The target is an anti-sigma factor antagonist from Planctomycetota, or possibly one domain of that protein. Its site is a largely helical surface on which nonpolar side chains and glycines lie among serines and acidic residues.

Target sequence: MQKRRVKMAGLKIRMKKLGDGAVLLVVSGYLDAHTFEEMEKVMERLFDANIYKIIVDMSQLSYISSAGAGVFISKVGQATENGGNIVFLRPSEPVMEVFDLLGLTQIFPIVYSEKEALAQFGLAP

Starting minibinder, 64 residues: SDEEEAERFIRGLLWVVKDRGMRPQVERIRDNFKRAFAEEHGLPPEEADRFFDEAWERHERLLD

A model of the two together, with the target as the first chain:
Amino acid sequence: MQKRRVKMAGLKIRMKKLGDGAVLLVVSGYLDAHTFEEMEKVMERLFDANIYKIIVDMSQLSYISSAGAGVFISKVGQATENGGNIVFLRPSEPVMEVFDLLGLTQIFPIVYSEKEALAQFGLAP
Amino acid sequence: SDEEEAERFIRGLLWVVKDRGMRPQVERIRDNFKRAFAEEHGLPPEEADRFFDEAWERHERLLD
């Protein structure tokens, strides 16, 4: 086998309920064409539970592709239509480069502290 | 599939247009994603154009 194949770490998503229809998702690893469906399923579960205020903590996210970022585009309409939003917390510089290339900074709030993220929803720390 | 992925993305973009307006900005995002999509999936640019343009046309008419 001439190509070196490295097993990707995959995607891990941890959830912390914040009350008032809000949640913090701590994402780590790789959000890409191989893992984006895991994020999709989590978002769908949240919507089924009437949770529409979503903070995505990206501080441990190593990589995001257009397929990965596309999940948030595909879900933001439903979140905002129901009085919520999707807020990105602490994306790394490489992740921000992807967001900038794709133009996502124009439609998603990007913040660098939990206090700022909560403020997006009128919540206190 | 690649085509289903493009369709879900385009539906999301059109919801942003419906909810916030911003059509020129959303169309630029669509075009940026189309290019990234083609590269990431190893598709000819014209095939990515077909997936995205057909989805956009289909859902723009039906979303209202």

All structures and outcomes here are computed, not measured, with each effect judged by comparing predicted interfaces. Every swap is made in the binder, on the best design so far, called the current lead.

## Trial 1: Arg8Glu, Gly12Pro, Arg20Lys

With these first-helix swaps installed, the design is predicted to be a far inferior binder. In the starting design, Arg8 forms a salt bridge with target Glu40, Gly12 grazes target Ile73 and Ser74, and Arg20 hydrogen-bonds to the backbone of target Ile107. The variant cannot be placed reliably. Charge repulsion, a helix disrupted by proline and the shorter reach of lysine are all possible causes.

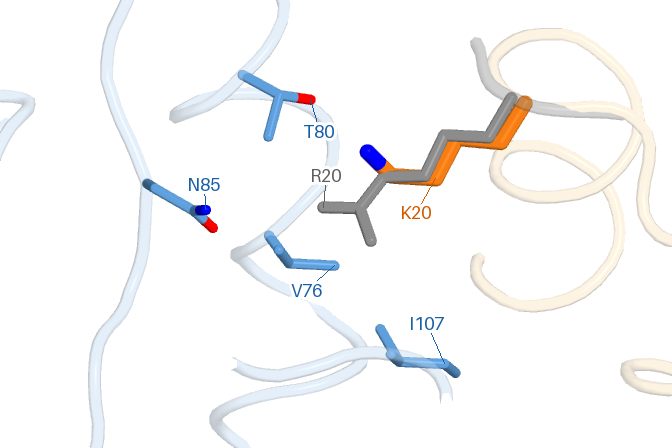
Arg20Lys near target Thr80 and Ile107, with the old side chain gray, the new one orange and target residues blue. Here and below, any dashes link polar atoms that lie close in one sampled model; the discussion ignores those that don't recur across predictions.

## Trial 2: Ile29Ser, Ala36Ser, Glu40Asn

For these second-helix swaps, the model expects binding to fall sharply. In the current lead, Ile29 rests against target Gly103 and Ile107, Ala36 skims target Ser66 and Leu102, and binder Glu40 hydrogen-bonds to the backbone and side chain of target Ser66. No dependable complex emerges, perhaps because serine gives up nonpolar surface and asparagine is a shorter, uncharged acceptor.

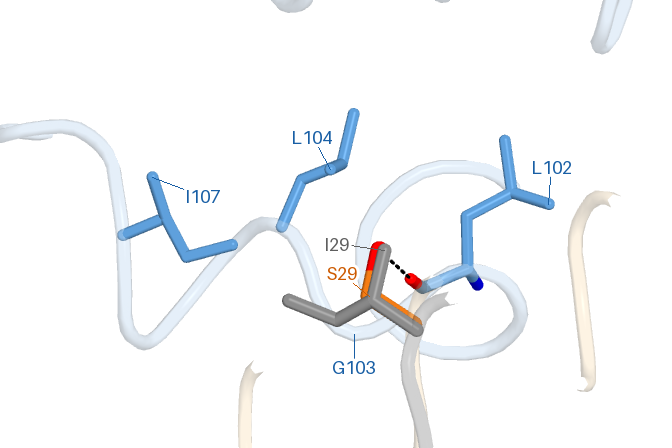
Ile29Ser beside target Leu102, Gly103, Leu104 and Ile107.

## Trial 3: Glu5Lys, Leu13Ile, Glu40Lys

This variant is predicted to bind far less tightly than the current lead. Before the swaps, Glu5 lightly touches target Phe36 and Ala67, and Leu13 lies against target Ile73. The new arrangement is uncertain, but lysine at binder position 40 cannot accept the hydrogen bonds that target Ser66 offers, a plausible part of the loss.

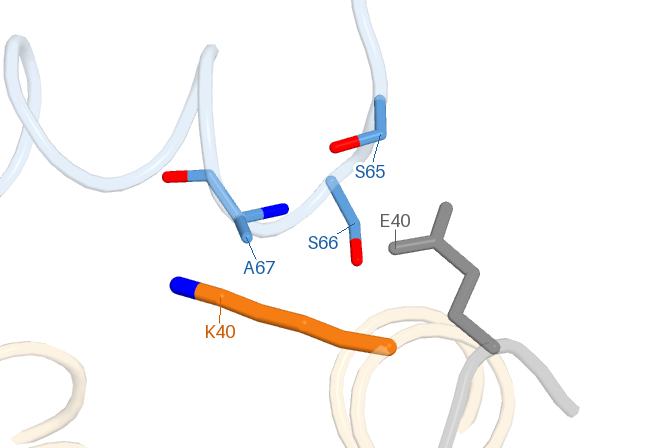
Glu40Lys near target Ser65, Ser66 and Ala67, with the variant laid onto the earlier design's pose.

## Trial 4: Ile10Met, Met22Leu, Ile29Phe

With these swaps in place, the binder is expected to prove much weaker. Position 10 has no steady target contact in either form, and Leu22 keeps the binder loop against target Gln106. Phe29 meets target Ile73 and Leu102 instead of Gly103 and Ile107, while binder Phe9 loses Ile73 and binder Phe33 loses Leu102. The new ring seems to compete with its neighbors for the same surface.

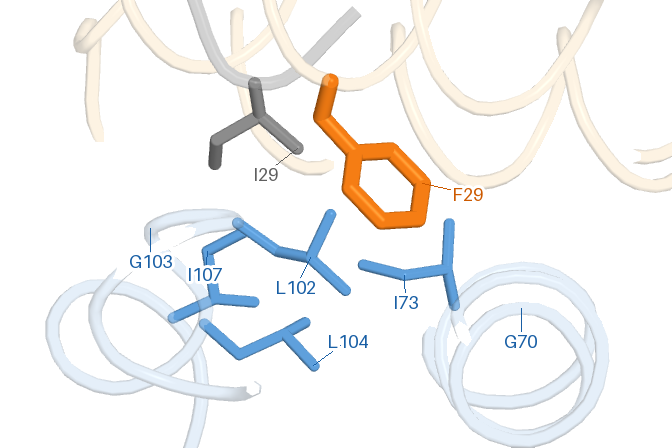
Ile29Phe among target Ile73, Leu102, Gly103 and Ile107.

## Trial 5: Met22Thr, Ile29Met, Asn32Glu

For this combination, the model expects binding to fall. Met29 keeps isoleucine's partners, but the short Thr22 loses target Gln106. On the second helix, Glu32 still touches target Leu102 but lacks the hydrogen bond from Asn32 to the backbone of target Leu101. An amide can donate to a backbone carbonyl and a carboxylate cannot, which may explain part of the decline.

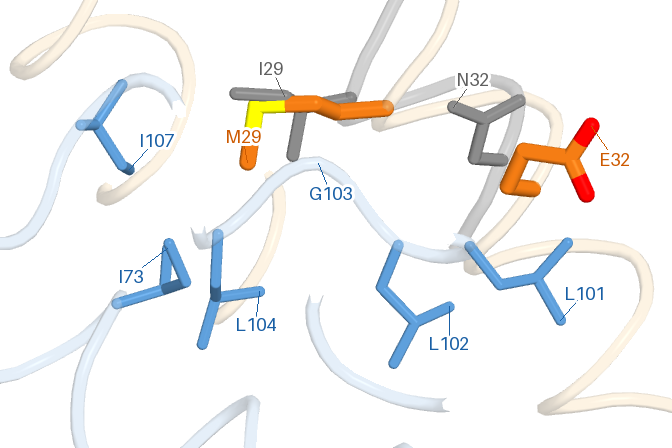
Ile29Met and Asn32Glu beside target Leu101, Leu102, Gly103 and Ile107.

## Trial 6: Glu5Gln, Arg20Tyr, Asn32Gly

As modelled, this variant binds much less tightly than the current lead. It removes Arg20 and Asn32, which hydrogen-bond to the target backbone at Ile107 and Leu101, and glycine may also loosen the second helix. These remain inferences, since the variant finds no convincing position on the target.

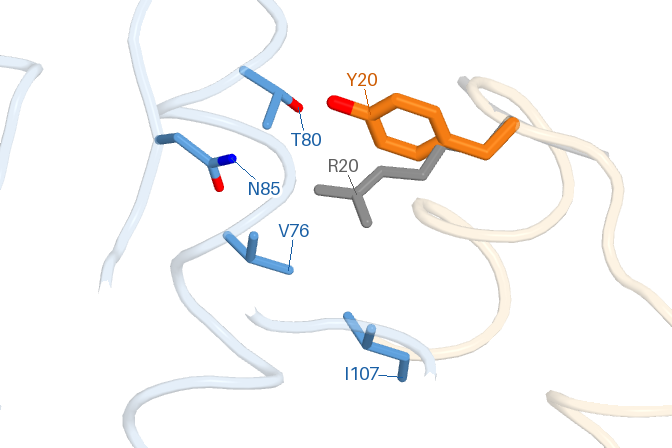
Arg20Tyr near target Val76, Thr80, Asn85 and Ile107.

## Trial 7: Met22Leu, Ile29Phe, Glu40Asp

With these swaps installed, the predicted binder is far inferior. Leu22 retains target Gln106, but Phe29 again leaves isoleucine's place, settling against target Ala69, Ile73, Leu102 and Leu104. Binder Trp15 gains target Val76, while binder Asn32 loses its backbone hydrogen bond. Asp40 touches target Ala33 instead of bonding to Ser66, suggesting that reach matters here as well as charge.

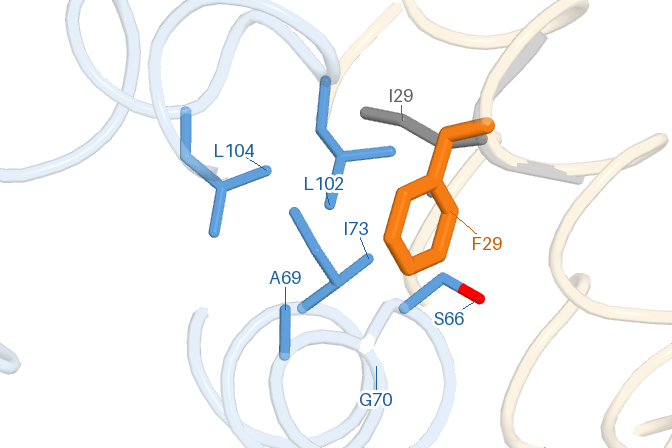
Ile29Phe among target Ala69, Ile73, Leu102 and Leu104, with the old binder laid onto the new pose.

## Trial 8: Arg8Ser, Leu13Ile, Trp15Leu

For these first-helix swaps, binding is expected to fall. Ser8 trades the salt bridge for a faint touch on target Ser74, and Ile13 hardly reaches target Ile73. Where Trp15 spans target Gly77 and Glu81, leucine covers only the glycine. Binder Phe9 also loses target Gly70. New contacts from binder Phe33 and Glu40 apparently cannot offset this thinning of the first helix's face.

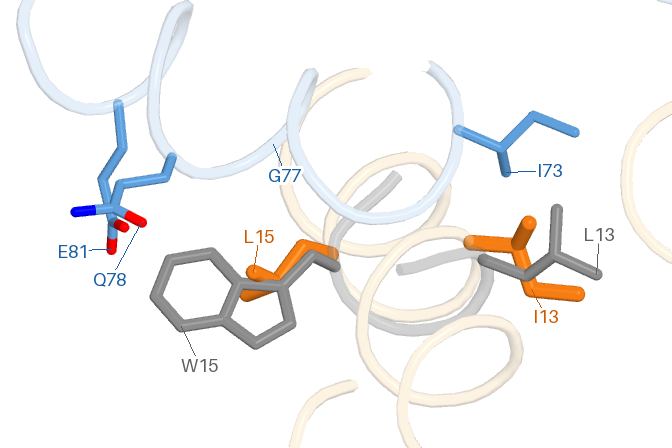
Trp15Leu and Leu13Ile opposite target Ile73, Gly77 and Glu81.

## Trial 9: Phe9Trp, Ile29Thr, Asn32Tyr

This variant is computed to bind less tightly than the current lead. Phe9 covers target Gly70 and Ile73, whereas Trp9 covers Ser66, Ala67 and Gly70. Binder Glu40 loses its bond to the Ser66 backbone, possibly through crowding, though it gains one to target Ser65. Thr29 adds a hydrogen bond to the backbone of target Leu102, but Tyr32 gives up the one to Leu101. The new bonds seem an inadequate exchange.

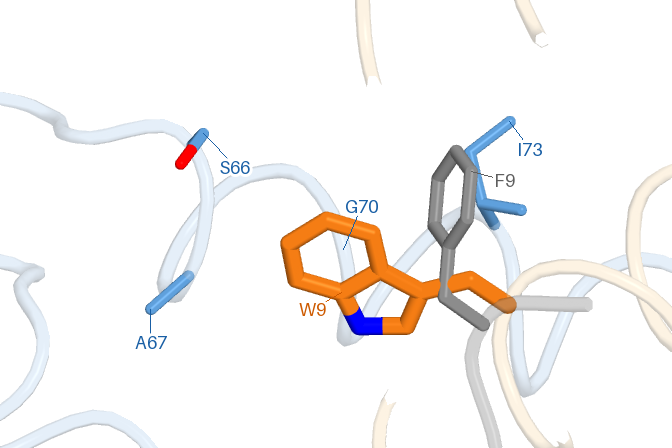
Phe9Trp beside target Ser66, Ala67, Gly70 and Ile73.

## Trial 10: Gln25Phe, Ile29Tyr, Phe33Ile

With these second-helix swaps, the design is predicted to be a much poorer binder. Phe25 keeps contact with target Gln106, while Tyr29 leaves target Gly103 and Ile107 for Leu102. Phe33 normally nestles among target Ser66, Ala69, Gly70, Leu102 and Leu104, but Ile33 makes no steady contact. Vacating that patch is probably costly.

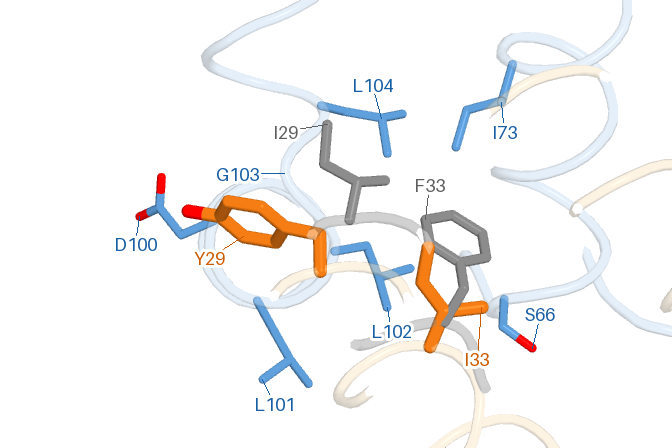
Ile29Tyr and Phe33Ile near target Ser66, Ile73, Leu102 and Leu104.

## Trial 11: Arg8Met, Ile29Met, Asp31Glu

For this set, the model expects binding to rise. Met8 replaces the salt bridge with packing against target Phe36, Gly70, Val71 and Ser74. Met29 adds target Leu102 to isoleucine's partners, and position 31 stays clear of the target. The added nonpolar contact may outweigh contacts lost by binder Phe9, Gln25 and Asn32, though no single swap can take the credit. All three carry forward in the current lead.

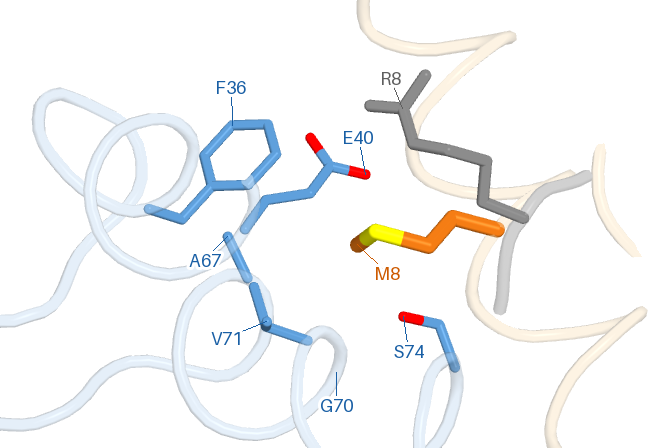
Arg8Met among target Phe36, Glu40, Gly70, Val71 and Ser74.

## Trial 12: Glu5Asp, Arg20Met, Gln25Met

The prediction has this variant binding far less tightly than the current lead. Asp5 touches target Phe36, as Glu5 now does, and Met25 sits more firmly against target Gln106. The clearest loss is at Met20, whose side chain cannot replace arginine's hydrogen bond to the backbone of target Ile107. That bond may be an important anchor.

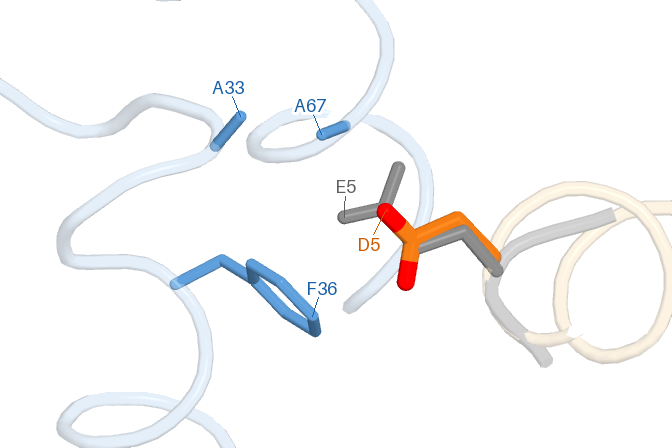
Glu5Asp near target Ala33, Phe36 and Ala67.

## Trial 13: Glu5Ile, Asp19Asn, Met29Ile

With these swaps installed, the design is predicted to be a superior binder. Ile5 lies against target Phe36 and Ala67, a nonpolar patch that plausibly suits it better than glutamate. On the same helix, Asn19 gives up a by now marginal contact with target Thr80. The restored Ile29 releases target Leu102, binder Phe9 and Gln25 regain target Ile73 and Gln106, and binder Phe33 loses target Leu104. This variant becomes the current lead.

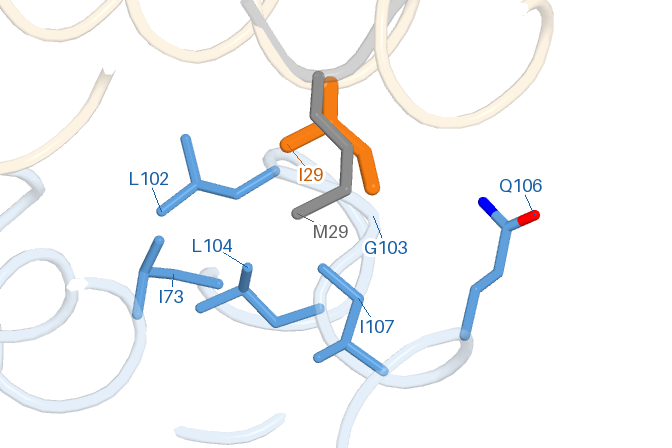
Met29Ile beside target Leu102, Gly103, Gln106 and Ile107.

## Trial 14: Asn19His, Ile29Met, Phe52Trp

For these swaps, the model expects a steep fall in binding. His19 brushes target Glu81, Met29 again adds target Leu102, and position 52, in the third helix, stays off the interface. Binder Glu4 comes near the like charge of target Glu37, but the contacts do not explain so large a drop, particularly as Met29 also appears in an improved design.

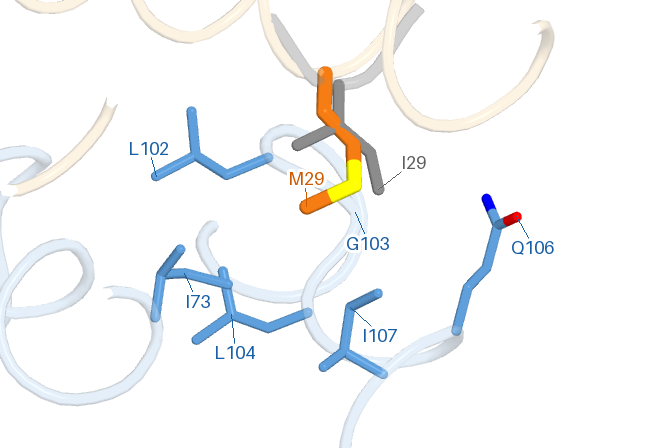
Ile29Met near target Ile73, Leu102, Gly103 and Ile107.

## Trial 15: Gly12Val, Trp15Ser, Phe33Ile

This variant is expected to bind far more weakly than the current lead. In the lead, Trp15 covers target Val76, Gly77, Thr80 and Glu81 and hydrogen-bonds to that glutamate, while Phe33 meets target Ser66, Gly70 and Leu102. The variant yields no trustworthy complex. Removing both rings probably strips away much of the packing, and Val12 may crowd target Ile73 and Ser74.

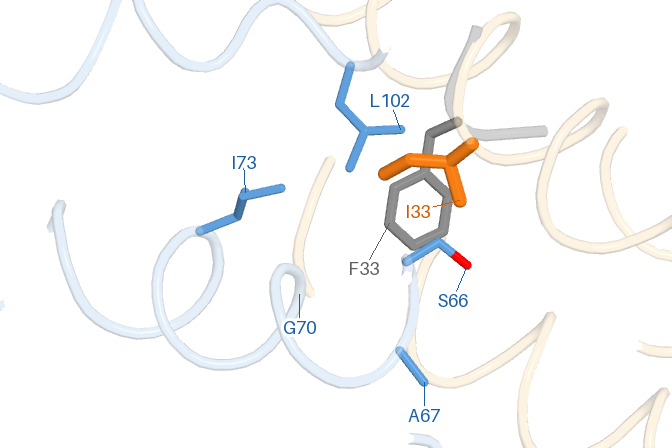
Phe33Ile among target Ser66, Gly70, Ile73 and Leu102.

## Trial 16: Ile5Leu, Met8Arg, Ala36Leu

With these swaps in place, the modelled binder proves stronger. Leu5 keeps target Phe36 but releases Ala67, and Arg8 exchanges methionine's packing for the salt bridge to target Glu40. Where alanine scarcely reaches the surface, Leu36 contacts target Ser66, Leu101 and Leu102. Binder Phe33 gains target Ala69 and binder Phe37 gains Ser66, suggesting a better-seated second helix. All three swaps pass into the current lead.

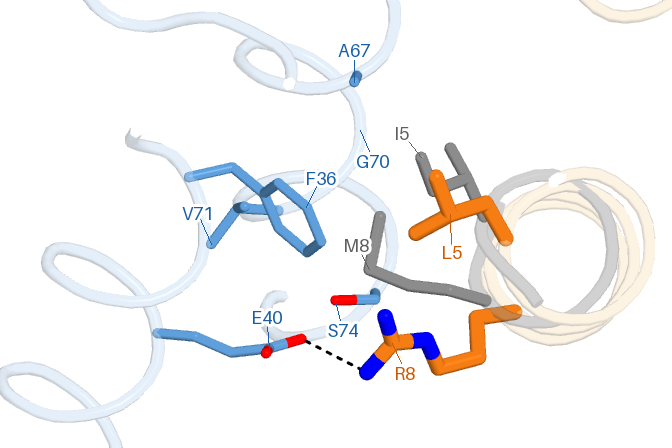
Met8Arg and Ile5Leu near target Phe36, Glu40 and Ala67.

## Trial 17: Arg8Met, Val16Ala, Met22Leu

For this combination, predicted binding falls. Met8 recovers the contacts it makes in trial 11, so the lost salt bridge alone is a doubtful explanation. Ala16, in the first helix, still touches target Ile107, and Leu22 now reaches it too, but binder Ile29 shifts from it to target Leu102. Binder Leu13 and Trp15 lose target Ile73 and Glu81, respectively. This repacking may cost more than binder Leu5 and Phe9 gain in new contacts.

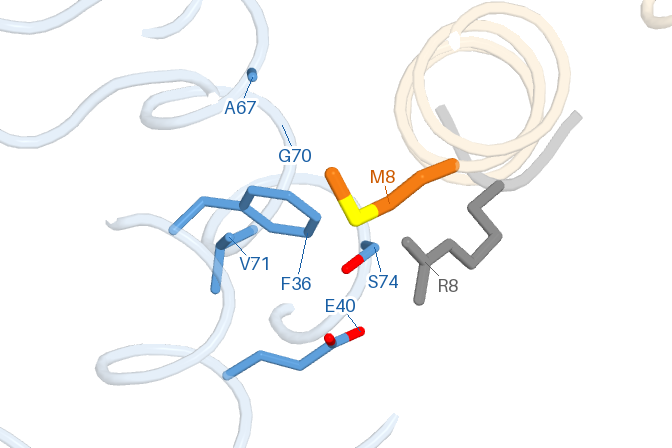
Arg8Met beside target Phe36, Glu40, Val71 and Ser74.

## The resulting design

The best design is that of trial 16, predicted to bind far better than the start. Its net swaps are Glu5Leu, Asp19Asn, Asp31Glu and Ala36Leu.

Final sequence: SDEELAERFIRGLLWVVKNRGMRPQVERIRENFKRLFAEEHGLPPEEADRFFDEAWERHERLLD

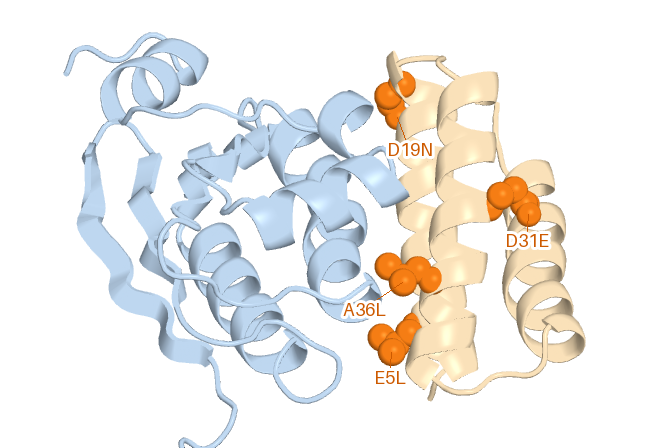
The whole final complex, with the target pale blue, the binder pale orange and side chains that differ from the start as orange spheres.

Because swaps are always tried in groups, the preferences of single positions are inferred. The predictions favor a nonpolar face spread over the binder's first two helices. Aromatic Phe9, Phe33 and Trp15 cover the surface around target Gly70 and Gly77, supported by binder Leu13 and Val16. Leucine or isoleucine at position 5 suits target Phe36, and leucine at position 36 reaches target Leu101 and Leu102. Position 29 takes isoleucine or methionine against target Gly103 and Ile107, and position 8 works through either arginine's salt bridge or methionine's packing.

Around this face, the predictions favor hydrogen bonds to the target backbone, from binder Arg20, Asn32 and Glu40 to target Ile107, Leu101 and Ser66, respectively. They disfavor designs that replace these polar anchors, shrink the rings at positions 15 and 33, put an aromatic ring at position 29, or exchange binder Gly12 for proline or valine.